# Editing a minibinder against a DUF1850 domain-containing protein

The surface covered by the binder is largely hydrophobic. Helical stretches near the two ends of the target, a DUF1850 domain-containing protein, offer leucine, isoleucine and phenylalanine side chains, while neighboring strands add an arginine, a serine and a proline. All structures and binding effects described here are calculated, and none has been measured.

Target sequence: MLLFLILKRVEYIKISGEDGHVENIYTDTFEIHWIHSVEKEEWYETYEIRENKLFITKSSFKTYGAGVPTDVKYKSKINDDGFVELTINQFRESLLLTVSSNVETTIHYETIDLKLYEIYENYSSVEVSVESIPLILYLFRI

Starting binder, 80 residues: NEEEEEFDSFLSFFLEQARPIAKKLKSSSDDDDDDDDKEDKDEMKKELLRSLSDIYNFAIEKGNPSLASSALSLMQMVQQ

The binder's first helix lies against target Leu2, Leu3, Leu5, Ile136 and Phe140. Its second helix meets target Ile6, Leu7, Arg9, Ser132, Pro134 and Leu137. Every edit is in the binder, and each variant is built from, and compared with, the best design so far.

## p.Glu47Pro

Problem: What does p.Glu47Pro do in the second helix?

Solution: Computed binding is essentially unchanged, and the edit is not kept. Glutamate and proline both only graze target Leu7. Proline can strain a helix, but it appears tolerated at this peripheral spot.

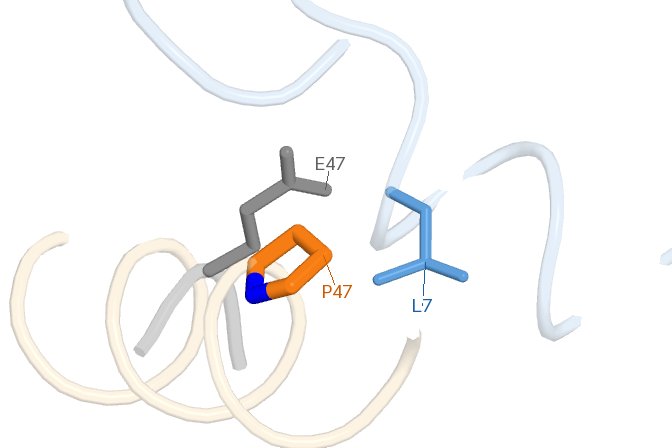
Binder p.Glu47Pro beside target Leu7, with the old side chain gray, the new one orange and target residues blue. The close-ups each come from a single predicted structure, whose polar contacts are dashed; the text counts only contacts that most of the models share.

## p.Phe14Leu/p.Phe58Tyr

Problem: How does p.Phe14Leu/p.Phe58Tyr, one edit in each contacting helix, fare?

Solution: Computed binding goes up sharply, making this the best design so far. Leu14 retains the phenylalanine's contacts with target Leu2, Leu5 and Ile136 and adds Ile6. Tyr58 stays on target Leu137 and also reaches Phe140. Nearby, binder Phe7 gains target Ile136 and Leu137, binder Phe10 shifts from target Phe140 to Leu5, and binder Ile55 leaves target Leu137. The hydrophobic surfaces may fit together better, though neither edit can be credited alone.

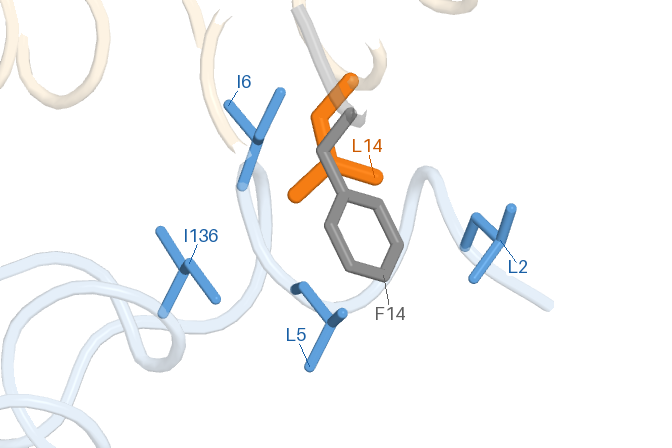
Binder p.Phe14Leu with target Leu2, Leu5, Ile6 and Ile136.

## p.Asp54Val

Problem: What follows from p.Asp54Val in the second helix?

Solution: The edit is predicted to destabilize the complex greatly and is discarded. Asp54 forms a salt bridge with target Arg9 and rests on Pro134. Valine preserves only the proline contact, and binder Tyr58 loses target Phe140. The carboxylate probably matters because it balances Arg9, which also has the binder's positive Arg50 close by.

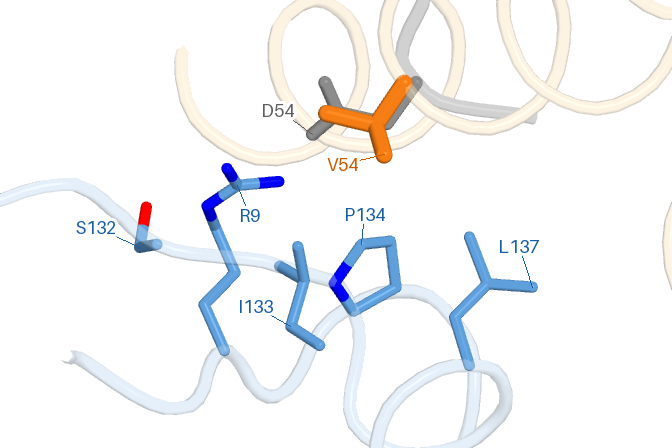
Binder p.Asp54Val with target Arg9, Ser132 and Pro134.

## p.Glu4Tyr/p.Leu14Tyr

Problem: What happens when p.Glu4Tyr/p.Leu14Tyr puts two tyrosines in the first helix?

Solution: The predicted effect is neutral, so Glu4 and Leu14 stay. Position 4 gives up a faint contact with target Phe140. Tyr14 covers the same target residues as leucine and hydrogen-bonds to the backbone of Leu2. Other hydrophobic contacts come and go, perhaps cancelling out. Position 14 evidently has room for a ring.

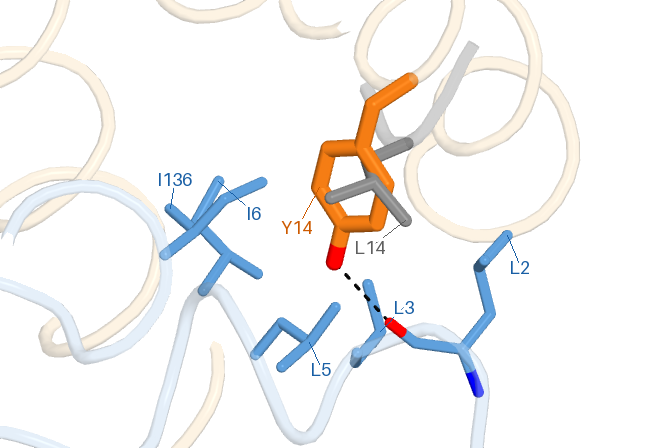
Binder p.Leu14Tyr with target Leu2, Leu5, Ile6 and Ile136.

## p.Phe7Lys

Problem: How does p.Phe7Lys, early in the first helix, affect the complex?

Solution: The predicted effect is positive, and this becomes the best design so far. Binder Phe7 touched target Ile136, Leu137 and Phe140, whereas lysine touches only Phe140. Binder Leu11 now reaches Phe140 too, while binder Ser51 leaves target Pro134. Lysine may suit this edge by laying its carbon chain on the ring with its charge in water, although the contacts do not fully explain the gain.

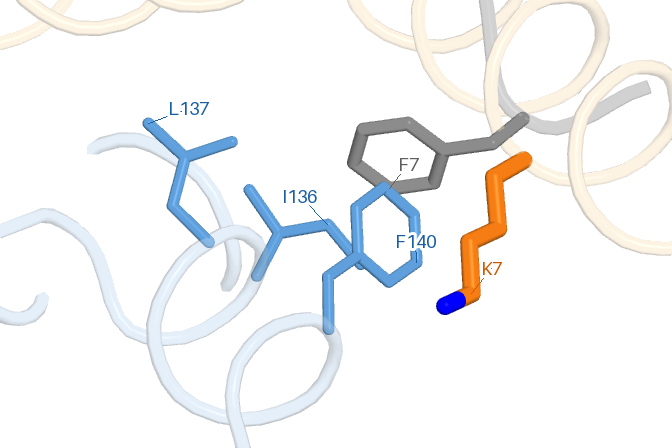
Binder p.Phe7Lys with target Ile136, Leu137 and Phe140.

## p.Ala18Asp/p.Asp54Gln

Problem: What comes of p.Ala18Asp/p.Asp54Gln, which adds an acid to the first helix and removes one from the second?

Solution: Computed binding falls steeply, and the pair is dropped. The variant cannot be placed reliably on the target, so its contacts are unknown. Ala18 sat just within reach of target Leu3 and Ile6, an oily setting for a charge, and neutral glutamine cannot reproduce the salt bridge to target Arg9. Either change could be responsible.

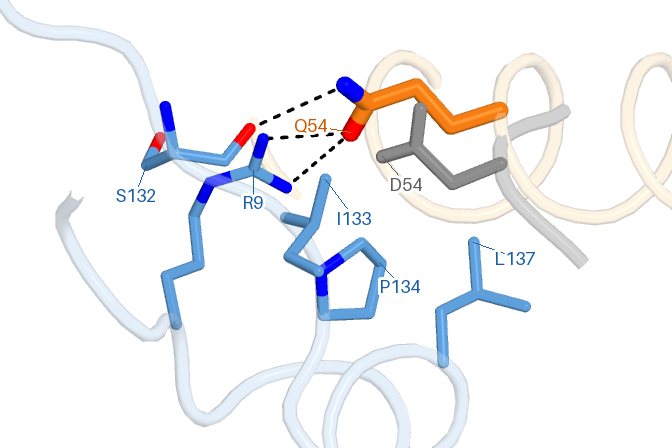
Binder p.Asp54Gln with target Arg9, Ser132 and Pro134.

## p.Lys7Leu/p.Ile21Val/p.Ile55Phe

Problem: How does p.Lys7Leu/p.Ile21Val/p.Ile55Phe compare?

Solution: It is far inferior by the score and is set aside. Binder Leu7 still meets target Phe140, but the shorter Val21 nearly loses target Leu3. Phe55 extends beyond target Ile6 to Pro134, Ile136 and Leu137. Meanwhile, binder Phe10 and Leu14 lose target Leu5, and binder Tyr58 loses target Phe140. The new ring may wedge its neighbors away, but its effect is not isolated.

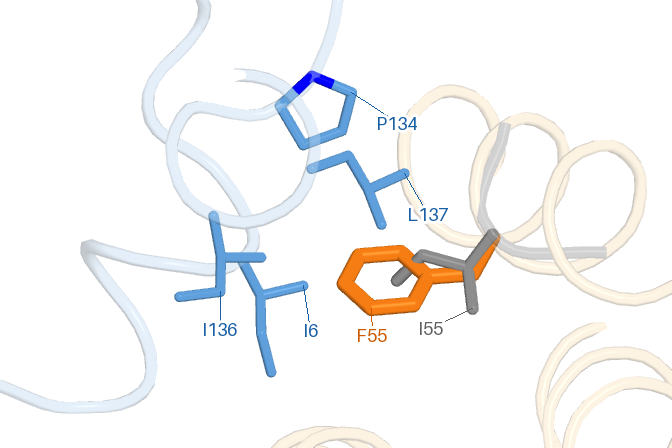
Binder p.Ile55Phe with target Ile6, Pro134, Ile136 and Leu137.

## p.Leu15Val/p.Ser51Thr/p.Asp54Ser

Problem: What is the result of p.Leu15Val/p.Ser51Thr/p.Asp54Ser?

Solution: The predicted effect is strongly negative, and nothing is retained. No trustworthy bound arrangement emerges. Leu15 had only brushed target Ile6, but Ser51 hydrogen-bonded to that residue's backbone and to target Arg9. Threonine keeps a hydroxyl yet adds a methyl that could crowd this spot, while serine at 54 removes the charge facing Arg9.

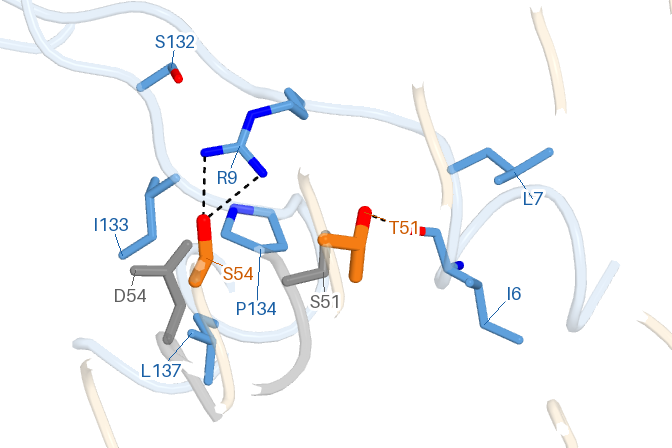
Binder p.Ser51Thr/p.Asp54Ser with target Ile6, Arg9 and Pro134.

## p.Ser27Glu

Problem: Does p.Ser27Glu, late in the first helix, make a difference?

Solution: Computed binding stays level, and the edit is not adopted. Neither side chain makes lasting contact with the target, so the added charge presumably has no partner there.

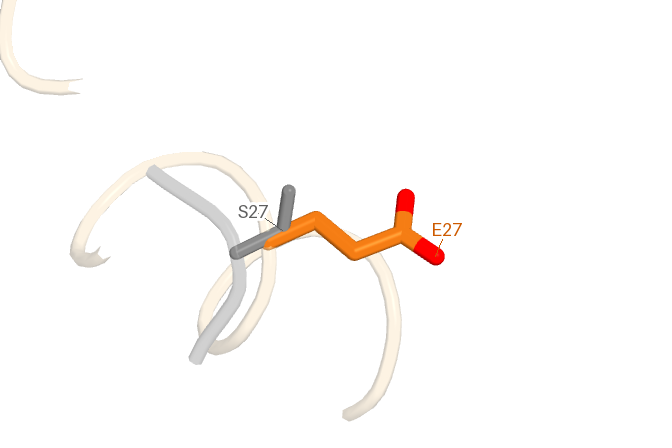
Binder p.Ser27Glu, with no target residue near enough to be drawn.

## p.Lys7Tyr

Problem: What does p.Lys7Tyr do at the edge of the interface?

Solution: Computed binding goes down, so lysine remains. Both residues lie against target Phe140. Binder Ser51 and Ile55 regain target Pro134 and Leu137, respectively, so lost contacts do not explain the decline. With the earlier phenylalanine comparison, this suggests that a flexible, charged chain suits position 7 better than a ring.

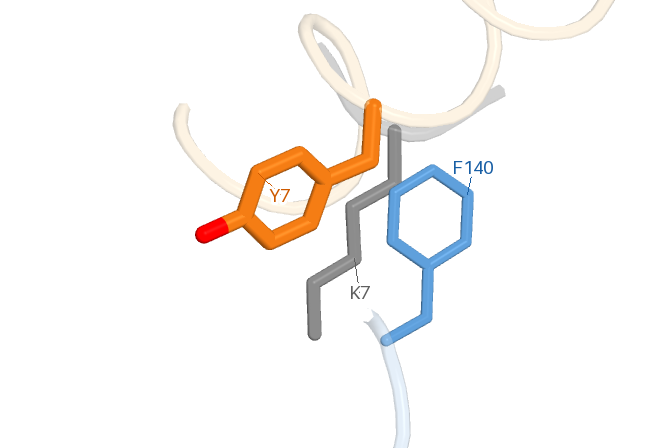
Binder p.Lys7Tyr beside target Phe140.

## p.Ala18Phe/p.Asp54Leu/p.Glu61Ala

Problem: How does the more hydrophobic p.Ala18Phe/p.Asp54Leu/p.Glu61Ala perform?

Solution: It is predicted to destabilize the complex severely and is rejected. Its position on the target is uncertain. The edits remove the acids of two salt bridges, binder Asp54 to target Arg9 and binder Glu61 to target Arg141. They also put a large ring where alanine lightly met target Leu3 and Ile6. Lost charge pairing and crowding are both plausible causes.

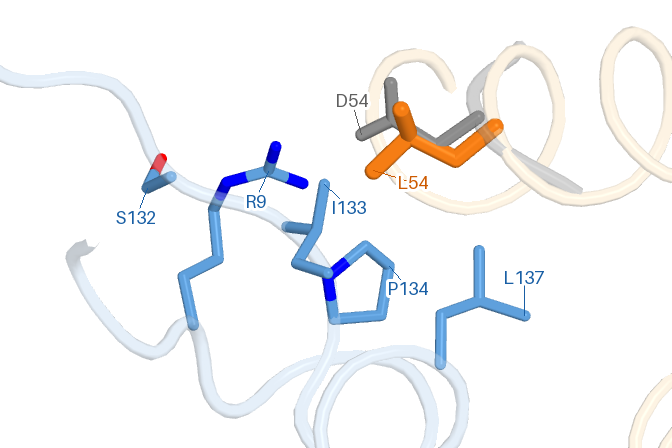
Binder p.Asp54Leu, overlaid on the earlier design's pose, with target Arg9, Ser132 and Pro134.

## p.Leu11Ala/p.Phe13Tyr/p.Glu61Gln

Problem: What does p.Leu11Ala/p.Phe13Tyr/p.Glu61Gln bring?

Solution: Computed binding drops heavily, and the variant is abandoned. The model finds no dependable placement. Leu11 spanned target Ile136, Leu137 and Phe140, which alanine is probably too short to do. Tyrosine adds a hydroxyl to the ring that met target Leu2, and glutamine lacks the charge that paired with target Arg141. Their separate costs are unknown.

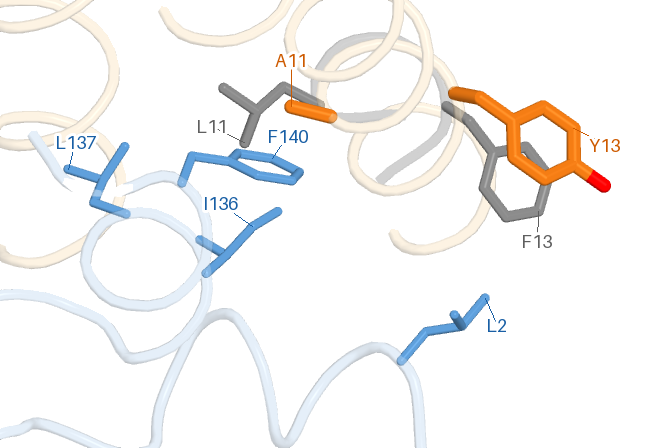
Binder p.Leu11Ala/p.Phe13Tyr with target Leu2, Ile136, Leu137 and Phe140.

## p.Phe13Ala/p.Leu15Ile

Problem: How does the first helix respond to p.Phe13Ala/p.Leu15Ile?

Solution: The predicted effect is large and negative, so both edits are discarded. Ala13 no longer reaches target Leu2, while Ile15 skims target Ile6 just as leucine did. Binder Tyr58 also loses target Phe140, though the second helix gains contacts with target Pro134 and Leu137. Removing the ring from Leu2 is the likelier cause, but it was not tested alone.

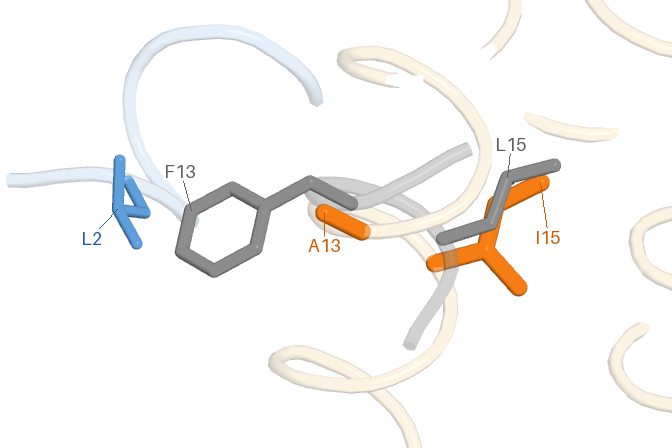
Binder p.Phe13Ala/p.Leu15Ile with target Leu2.

## p.Ser51Val/p.Asp54Val/p.Glu61Gln

Problem: What happens to the second helix with p.Ser51Val/p.Asp54Val/p.Glu61Gln?

Solution: This variant is much inferior by the score and goes no further. Its binding geometry is unresolved. Valine lacks the hydroxyl with which Ser51 could bond to target Ile6 and Arg9, and the acids facing target Arg9 and Arg141 are gone. Since p.Asp54Val alone was very costly, it may account for much of the loss.

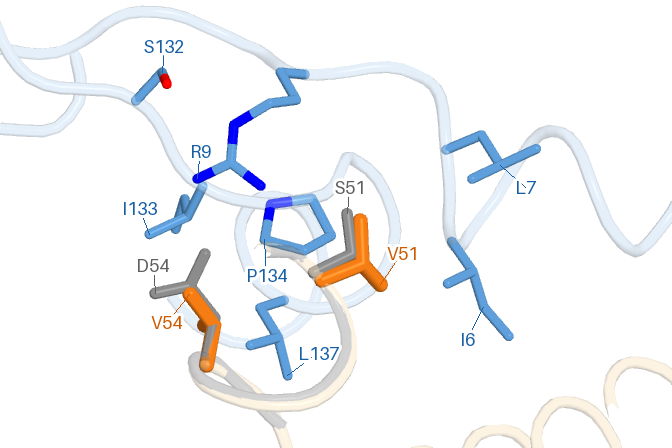
Binder p.Ser51Val/p.Asp54Val, overlaid on the earlier design's pose, with target Ile6, Arg9 and Pro134.

## p.Tyr58Glu

Problem: What does p.Tyr58Glu do in the second helix?

Solution: Computed binding goes down markedly, and tyrosine stays. Glutamate still touches target Leu137 but not Phe140, which binder Phe10 picks up. Binder Ile55 loses target Ile6, and the salt bridge from binder Glu61 to target Arg141 disappears. A carboxylate is probably a poor substitute for a ring on this hydrophobic patch, even with an arginine nearby.

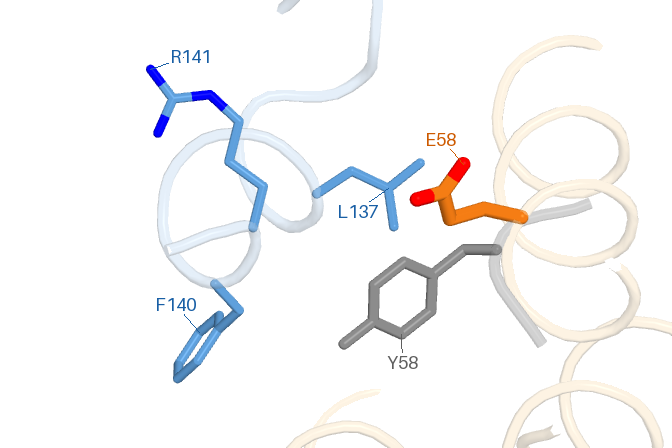
Binder p.Tyr58Glu with target Leu137, Phe140 and Arg141.

## p.Glu6Ala/p.Asp8Phe/p.Gln17Phe

Problem: How does p.Glu6Ala/p.Asp8Phe/p.Gln17Phe, all in the first helix, turn out?

Solution: It is predicted to stabilize the complex and becomes the best design so far. Positions 6 and 8 make no persistent target contact before or after. Gln17 only grazed target Leu2, whereas Phe17 lies against both Leu2 and Leu3. Binder Tyr58 gains target Arg141, and binder Ile55 loses target Ile6. Covering the two leucines is a plausible benefit, but removing two acids may also contribute.

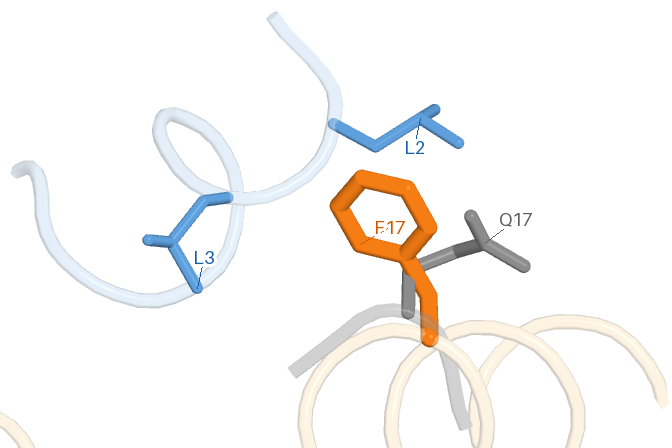
Binder p.Gln17Phe with target Leu2 and Leu3.

## p.Lys7Phe/p.Lys46Arg/p.Ser70Gln

Problem: What follows from p.Lys7Phe/p.Lys46Arg/p.Ser70Gln, with one edit in each of the three helices?

Solution: The predicted effect is sharply negative, and none is carried forward. Positions 46 and 70 remain without stable target contacts. Binder Lys7, which now also hydrogen-bonds to the backbone of target Phe140, gives way to a ring touching Ile136, Leu137 and Phe140. That bond vanishes, binder Leu11 loses target Phe140, and binder Tyr58 and Glu61 both lose target Arg141. This fits the earlier preference for lysine, though the other edits may share responsibility.

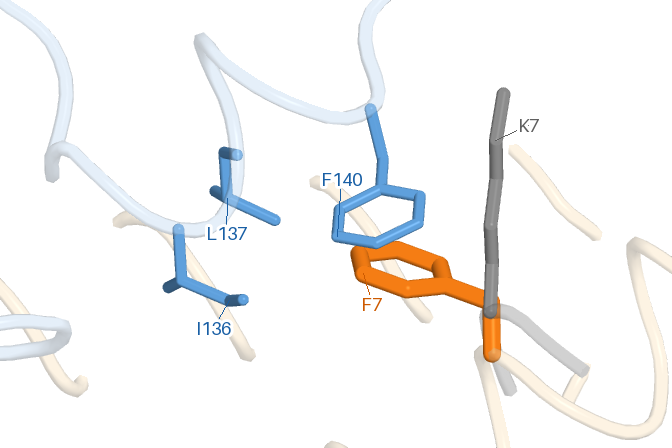
Binder p.Lys7Phe with target Ile136, Leu137 and Phe140.

## p.Val78Ala

Problem: Does p.Val78Ala in the third helix matter?

Solution: The predicted effect is negligible, and valine stays. Neither residue engages the target, which probably explains the indifference.

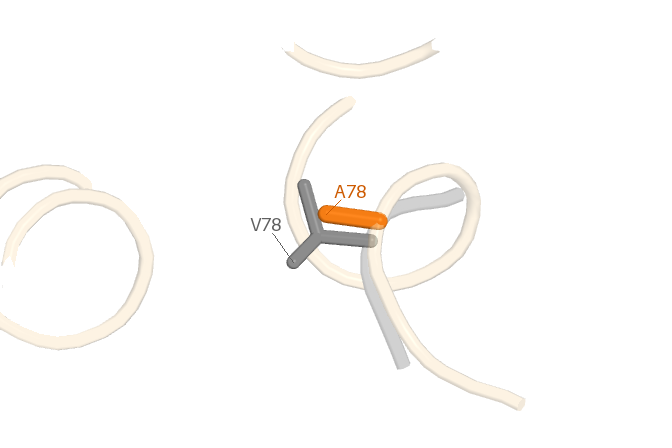
Binder p.Val78Ala, with no target residue within drawing range.

## p.Tyr58Trp

Problem: How does the larger ring of p.Tyr58Trp fare?

Solution: The edit is predicted to destabilize the complex and is not kept. Tryptophan holds on to target Leu137 but trades Arg141 for Phe140. Binder Leu11 loses target Leu137. Binder Lys62 is no longer close to the like-charged target Arg141, but the Glu61 salt bridge to that arginine goes too. The extra bulk may disturb a neighborhood that tyrosine fits.

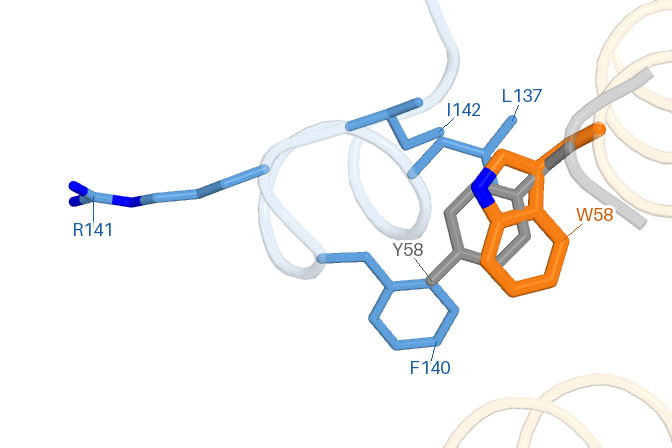
Binder p.Tyr58Trp with target Leu137, Phe140 and Arg141.

## The resulting design

The best design overall carries p.Glu6Ala/p.Phe7Lys/p.Asp8Phe/p.Phe14Leu/p.Gln17Phe/p.Phe58Tyr. Its computed binding is far above that of the starting binder, and its interface is modelled with confidence.

Final binder: NEEEEAKFSFLSFLLEFARPIAKKLKSSSDDDDDDDDKEDKDEMKKELLRSLSDIYNYAIEKGNPSLASSALSLMQMVQQ

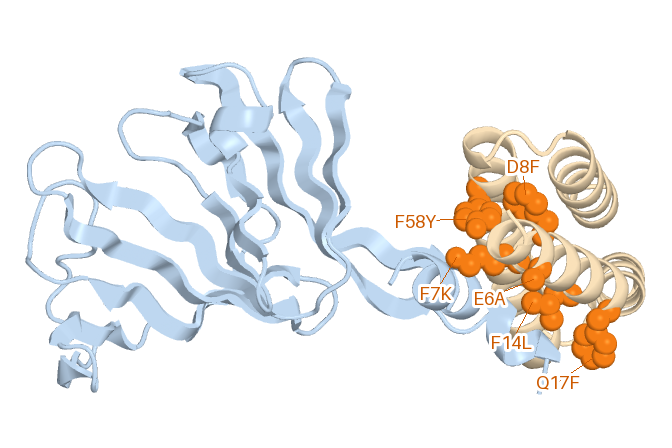
The whole final complex, with the target pale blue, the binder pale orange and side chains that differ from the start as orange spheres.

## What this target wants from a binder

On the binder's first helix, the predictions favor a hydrophobic face. Phe10, Leu11, Phe13, Leu14, Phe17 and Ile21 together cover target Leu2, Leu3, Leu5, Ile6, Ile136, Leu137 and Phe140. Tyrosine also seems acceptable at 14. At position 7, beside target Phe140, lysine is preferred to phenylalanine or tyrosine.

On the second helix, they favor polar partners for the target's arginines. The strongest case is Asp54 opposite target Arg9, since every variant replacing it fares far worse. Ser51 hydrogen-bonds to target Arg9 and the Ile6 backbone, and Glu61 pairs with target Arg141, though neither was edited alone. At 58, against target Leu137 and Arg141, tyrosine is preferred to glutamate or tryptophan.

The predictions argue against neutralizing position 54 and, less directly, against shrinking 11, 13 or 21, or enlarging 18 or 55. Single edits at 27, 47 and 78 offer no computed gain, and a side chain that touches more of the target does not necessarily improve predicted binding.